Side-chain preferences of a minibinder against a bacterial YdhG-like domain

The starting design was a 64-residue minibinder that laid two helices and an N-terminal loop against a bacterial YdhG-like domain-containing protein. All structures and binding outcomes described here were computed, not measured.

Target sequence: MPRTARREVSTGGAASVGDPAVRAVIDATPQPARDRLLALRALILETADATPGVGRIEETLKWGQPSYLTPETRSGTTIRIDTVRDEPGRVALYVHCQTRLIDRFRELYPDDLSFEGNRAVLLGADAPLPEAPLRHCIGLALTYHAEKKRR

Starting binder sequence: QAPPKSLEELRDLFGEMSGDIAYHFQQLVSSGKSSPEERRRFRAQARIEIEEFLRQVEKYLAAQ

This is the structural model for those sequences.
Amino acid sequence: MPRTARREVSTGGAASVGDPAVRAVIDATPQPARDRLLALRALILETADATPGVGRIEETLKWGQPSYLTPETRSGTTIRIDTVRDEPGRVALYVHCQTRLIDRFRELYPDDLSFEGNRAVLLGADAPLPEAPLRHCIGLALTYHAEKKRR
Amino acid sequence: QAPPKSLEELRDLFGEMSGDIAYHFQQLVSSGKSSPEERRRFRAQARIEIEEFLRQVEKYLAAQ
């Protein structure tokens, strides 16, 4: 497959474009947000590959948002990514508020990450994504239910 | 795909589904401008979430 115009879509090492609808949403997103969504997507897929017990990631749209699930293992809670309304170039990563993961992320990375309410990690438009904090947070989301059960 | 293994897992799935529906309902009503198209889109998306949850219930029951 070429990239979007030429079939060469992914450079992050993940060959699983699991849902054409997710691809369409990302392809329709204006720059610079499109590349930032692709970078978040790559971090999610790479973290899943590096984390024992996560298994395969399902990529799908939920409410129009690229969403990442662990249906094989049920190890994690759903992660979603999207642009931020009325803030060009800004993207966010969302988790369910019932997990209270945002509170945990805020305690771990008060200076590296920004947050909104109890659902969102907000990422600035002008700075590189803070990869190490994000990989750690993504790993916590992808193992949320598995860790809860081990108590 | 592995079925839910316990009632706790089903409760977690229900919480995620209901939280999403409630959040998007709040967005729909707080805009003050919901069109017939926006309302139809909301209903369609909520139905998808509900149908997915019911599939997980069926997988759970089948695995008992």

The binder's loop ran past target Pro71 and Arg74. On its first helix, Asp12 met target His145 and Lys148, Glu16 hydrogen-bonded to target Thr77 and Thr78, and Asp20 paired with target Arg80 and Arg119. Binder His24, together with Phe42, Gln45 and Glu49 of the second helix, gathered around Trp63 in a target loop. Each variant was made by mutating the running best, initially this design.

The first variant combined Asp12Glu with Phe42Leu, and predicted affinity fell. The longer Glu12 kept the salt bridge to target Lys148 but hydrogen-bonded to target Gln98 instead of His145. Leu42 still lay against target Trp63, although binder Glu49 lost its hydrogen bond to that residue. Either mutation could have been responsible, and neither was kept.

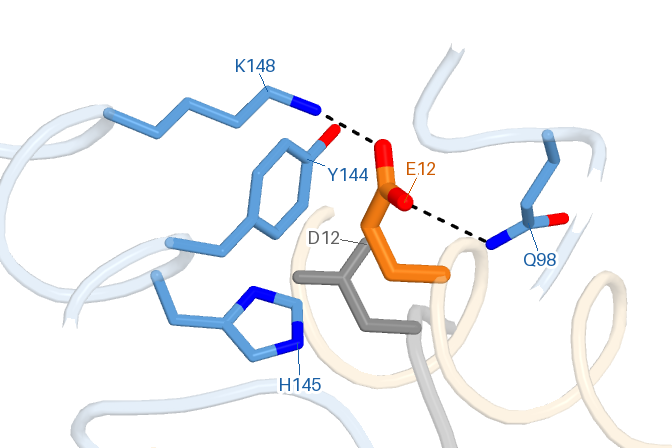
Asp12Glu beside target Gln98, His145 and Lys148, with the old side chain in gray, the new one in orange and target residues in blue. Only one of the repeated predictions is pictured each time, with dashes for its possible hydrogen bonds; some don't hold up in repeat predictions, and the text doesn't count them.

With Ile21Ala and Phe42Gly, the modelled interface deteriorated. Ala21, on the first helix, made closer contact with target Trp63 than isoleucine had, but Gly42 hardly reached it, and binder Gln45 and Glu49 lost their hydrogen bonds to it. Removing the phenyl ring may have loosened this cluster, and glycine also tends to destabilize helices, though the two mutations were not separated.

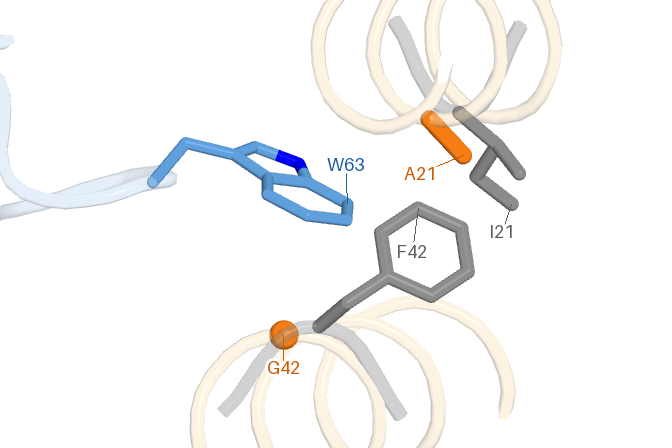
Ile21Ala and Phe42Gly around target Trp63.

Ile21Ser, Tyr23Leu, Ala46Phe and Glu49Lys were together predicted to be severely damaging. The binder could not be placed reliably, so only the former contacts offer clues. Glu49 had paired with target Lys62 and hydrogen-bonded to Trp63, Tyr23 had rested on target Arg119, and Ile21 and Ala46 had grazed target Trp63. Charge repulsion and crowding of the tryptophan are both plausible causes.

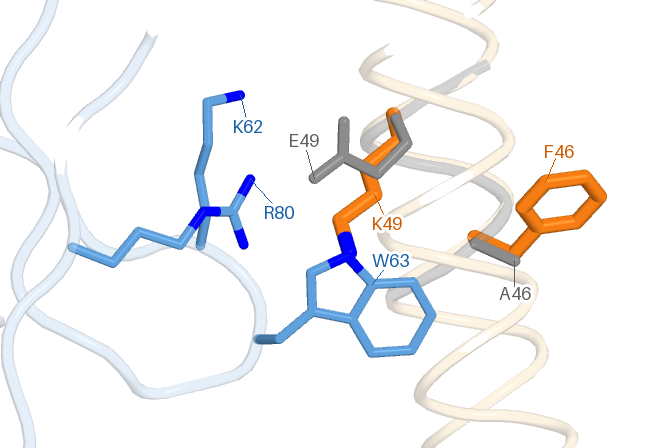
Glu49Lys and Ala46Phe, superimposed on the earlier design's pose, near target Lys62, Trp63 and Arg80.

The variant carrying Asp12Leu and Glu16Gln was expected to be a much weaker binder. Leu12 still touched target His145, but without the hydrogen bond or the salt bridge to target Lys148. Gln16 stayed against target His96 while losing the bonds to Thr77 and Thr78. The loss of polar contacts on successive helical turns probably explains the result, and the starting design remained the running best.

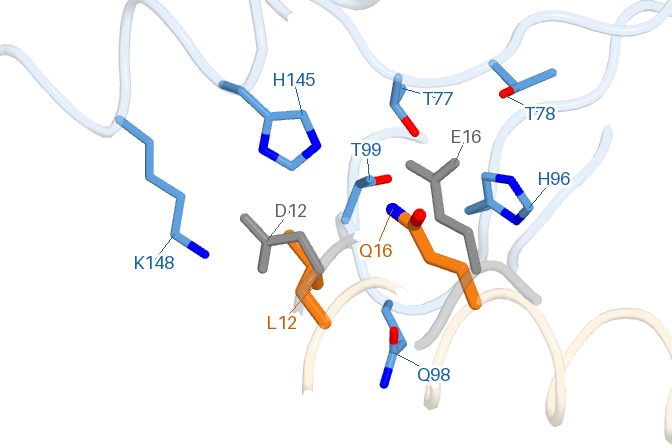
Glu16Gln and Asp12Leu with target Thr77, Thr78, His96, His145 and Lys148.

Asp12Asn, made alone, had a positive predicted effect. The amide preserved the hydrogen bond and packing with target His145 while giving up the salt bridge to Lys148. Elsewhere, binder Glu16 gained a bond to the backbone of target Thr78, and binder Asp20 lost its pairing with target Arg119. Position 12 apparently did not need a charge, and this variant became the running best.

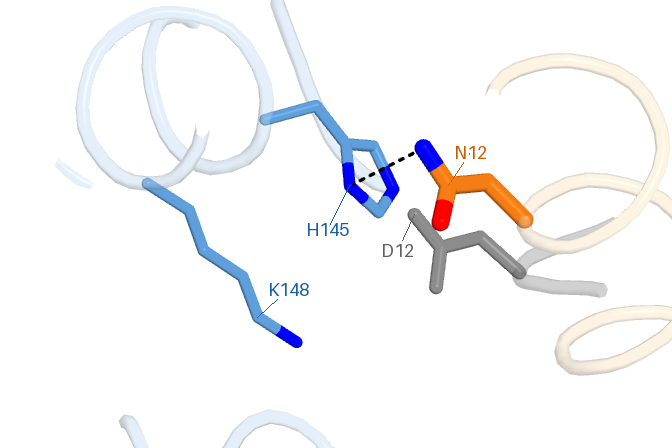
Asp12Asn next to target His145 and Lys148.

Predicted affinity fell when Asn12Leu followed. Leucine is similar in shape to asparagine and still lay against target His145, but its side chain cannot form hydrogen bonds. A new contact between binder Ala46 and target Trp63 seemingly did not make up for the lost bond to the histidine, so Asn12 stayed.

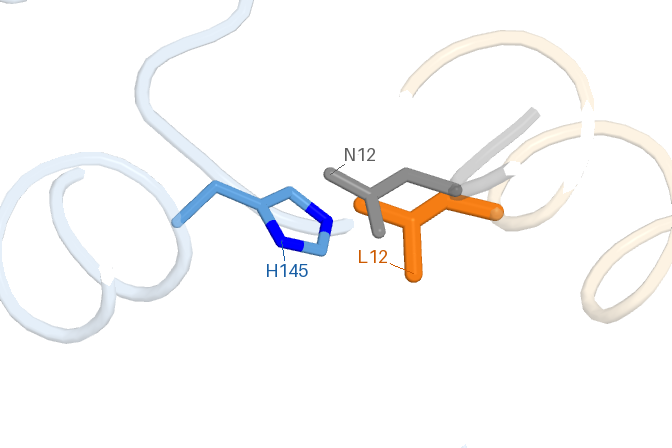
Asn12Leu facing target His145.

Gln45Glu was predicted to be tolerated, with essentially no change in binding. Like glutamine, glutamate rested on target Trp63 and hydrogen-bonded to its backbone, which suggests that the added charge mattered little here. The running best kept Gln45.

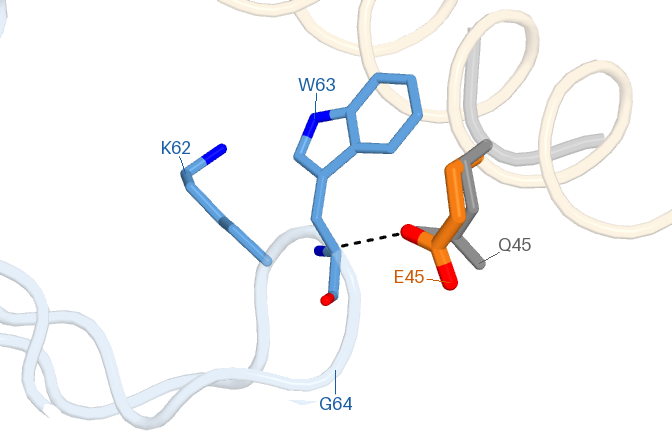
Gln45Glu alongside target Lys62, Trp63 and Gly64.

For Gln1Trp, Glu8Asp, Gly19Gln and Phe42Val in combination, the predicted effect was negative. Trp1 maintained the loop's contact with target Pro71, Asp8 lost a marginal contact with target Lys149, and Gln19 gained a hydrogen bond to target His96 and packing against His96 and Cys97. Val42 still touched target Trp63. These contacts do not explain the decline, although valine may cover the tryptophan less well than phenylalanine. The set was discarded.

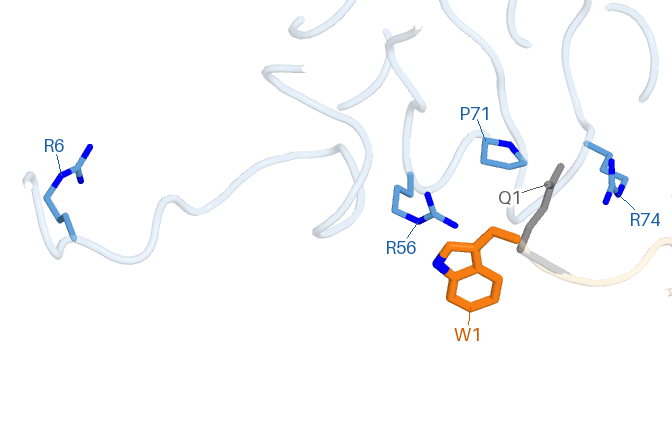
Gln1Trp with target Arg6, Arg56, Pro71 and Arg74.

The modelled interface deteriorated with Asn12Thr. Threonine touched target His145 without hydrogen-bonding to it, and binder Glu16 took up a bond to that histidine while losing those to target Thr78. Polarity alone thus seemed insufficient at position 12, perhaps because the threonine hydroxyl lacks the reach of the amide. Asparagine was retained.

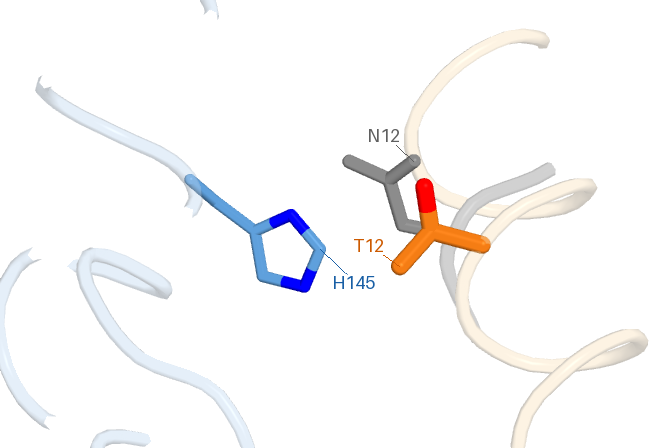
Asn12Thr beside target His145.

Ala46Ser left predicted affinity about where it was. Both small side chains on the second helix only brushed target Trp63. Binder Arg41 gained a hydrogen bond to the backbone of that tryptophan, while binder Glu9 lost a salt bridge to target Arg74, changes that may have offset each other. The mutation was not carried forward.

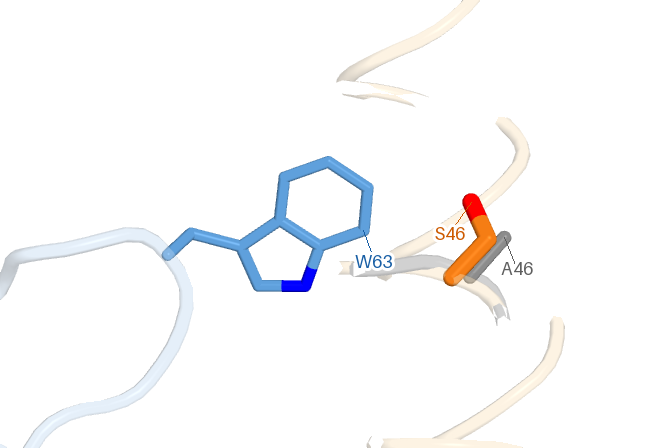
Ala46Ser near target Trp63.

Asp20Val was predicted to be damaging. Aspartate had formed a salt bridge with target Arg80 and touched His96, whereas valine simply lay against target Arg80 and Trp63. Binder Glu16 also lost its packing on target His96. Nonpolar contact was probably a poor substitute for a carboxylate beside the arginine, and Asp20 was kept.

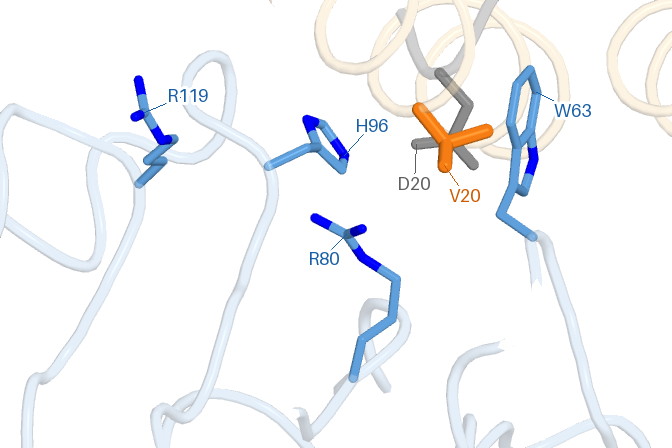
Asp20Val among target Trp63, Arg80, His96 and Arg119.

With Glu16Arg, predicted affinity fell sharply, and no dependable bound arrangement emerged. Glutamate had accepted hydrogen bonds from target Thr77 and Thr78, including the latter's backbone, while resting on His96. Arginine is longer, positively charged and a hydrogen-bond donor, so it presumably could not occupy the same site. The running best was unchanged.

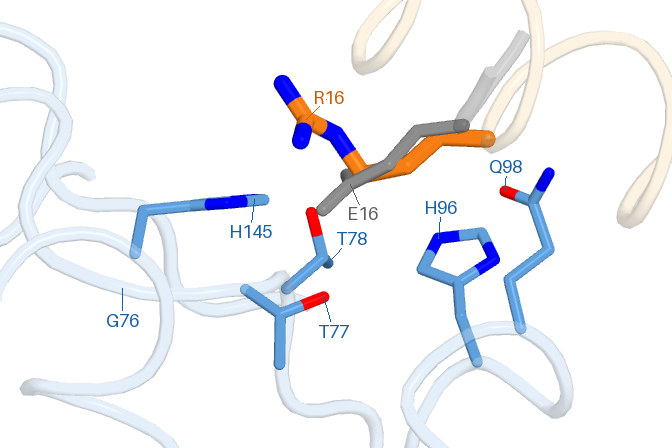
Glu16Arg with target Thr77, Thr78, His96 and His145.

Ala2Val and Gln56Leu were introduced together, and the modelled interface improved. Val2 kept the backbone hydrogen bond to target Arg74 and added packing against Glu72. Leu56, on the second helix, gave up glutamine's bond to target Arg74 and scarcely reached it. Meanwhile, the backbone of binder Pro3 bonded to that arginine, and binder Lys5 bonded to the backbone of target Glu72, despite approaching the arginine's like charge. A better seated loop is a reasonable explanation, though neither mutation can be credited alone. Both entered the running best.

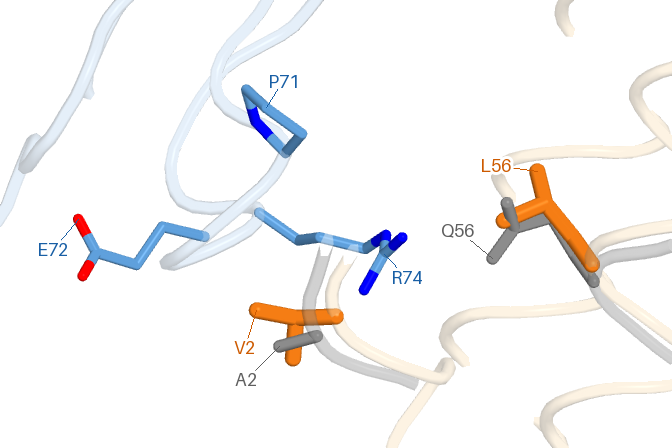
Ala2Val and Gln56Leu near target Pro71, Glu72 and Arg74.

The combination of Gly15Ala, Pro36Glu, Gln45Glu and Lys59Leu was predicted to be advantageous. Ala15 made a backbone hydrogen bond to target Gln98, which Gly15 had only grazed in the running best. Glu45 preserved the contacts with target Trp63, as it had when tried alone to no clear effect, and positions 36 and 59 had no persistent target contact before or after. Replacing glycine and proline may have steadied the helices, but the source of the gain was not isolated. All four were carried forward.

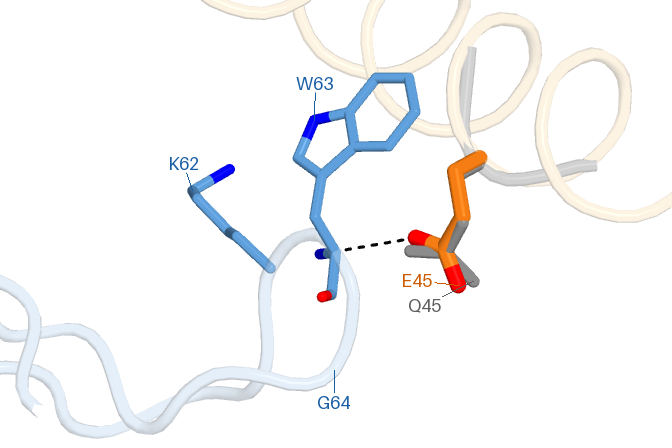
Gln45Glu against target Lys62, Trp63 and Gly64.

Ala15Asn with Glu45Tyr had a neutral predicted effect. Asn15 kept the bond to target Gln98, as might be expected of a backbone contact. Tyr45 lost the hydrogen bond to the backbone of target Trp63 but lay against both that residue and target Lys62, possibly in compensation. Neither mutation was adopted.

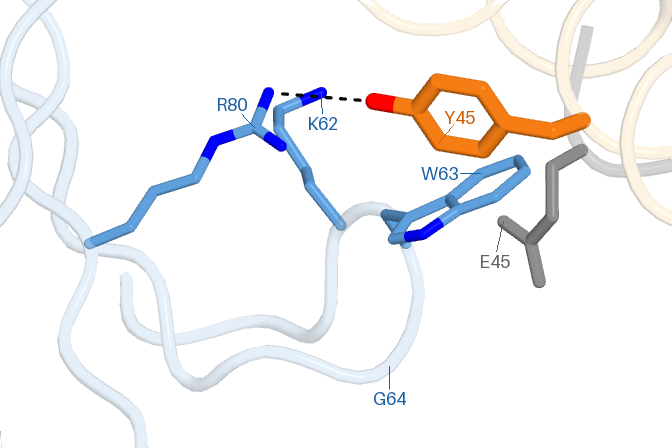
Glu45Tyr with target Lys62, Trp63, Gly64 and Arg80.

A variant bearing Val2Ile, Glu9Gln, Asn12Arg and Tyr23Trp was expected to be a weaker binder. Ile2 reproduced valine's contacts, and Trp23 rested on target Arg119 as tyrosine had. However, Gln9 lost the salt bridge to target Arg74, Arg12 lost the hydrogen bond to target His145, and binder Asp20 no longer packed against target Trp63. The two polar losses are plausible causes, although their shares are unknown. The set was dropped.

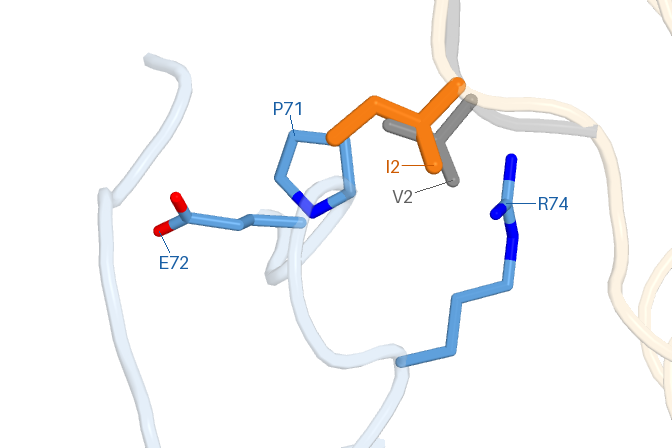
Val2Ile beside target Pro71, Glu72 and Arg74.

The best design overall therefore carried Ala2Val, Asp12Asn, Gly15Ala, Pro36Glu, Gln45Glu, Gln56Leu and Lys59Leu. It was expected to be a much stronger binder than the starting design, and its interface was modelled with confidence.

Final binder sequence: QVPPKSLEELRNLFAEMSGDIAYHFQQLVSSGKSSEEERRRFRAEARIEIEEFLRLVELYLAAQ

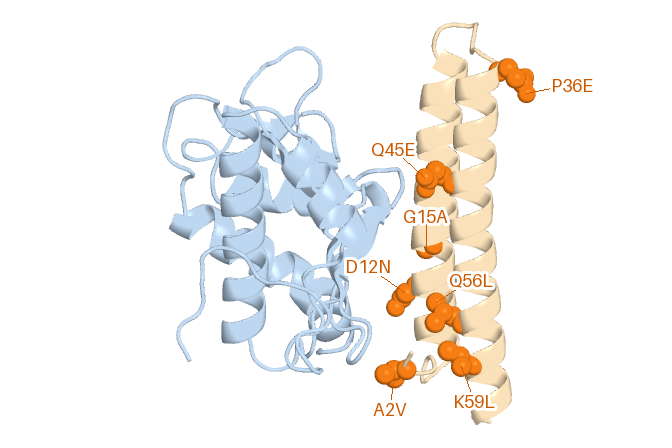
The whole final complex, with the target in pale blue, the binder in pale orange and side chains that differ from the start as orange spheres.

Against this target, the predictions favor closely matched polar groups on the binder's first helix: glutamate at 16 for target Thr77 and Thr78, aspartate at 20 for target Arg80, and asparagine at 12 for target His145. Around target Trp63, they favor keeping binder Phe42 and Glu49, although both were changed only alongside other residues. Binder position 45 appeared permissive, accepting glutamine, glutamate or tyrosine, and position 46 accepted alanine or serine. Combined mutations also point toward alanine at 15, an acid at 9 for target Arg74, and Val2 with Leu56, which accompanied a loop held against target Glu72 and Arg74. The changes to avoid, on these predictions, are a positive charge at 16 and probably at 49, a nonpolar replacement such as valine at 20, a smaller side chain at 42, and residues at 12 that forfeit the hydrogen bond to target His145.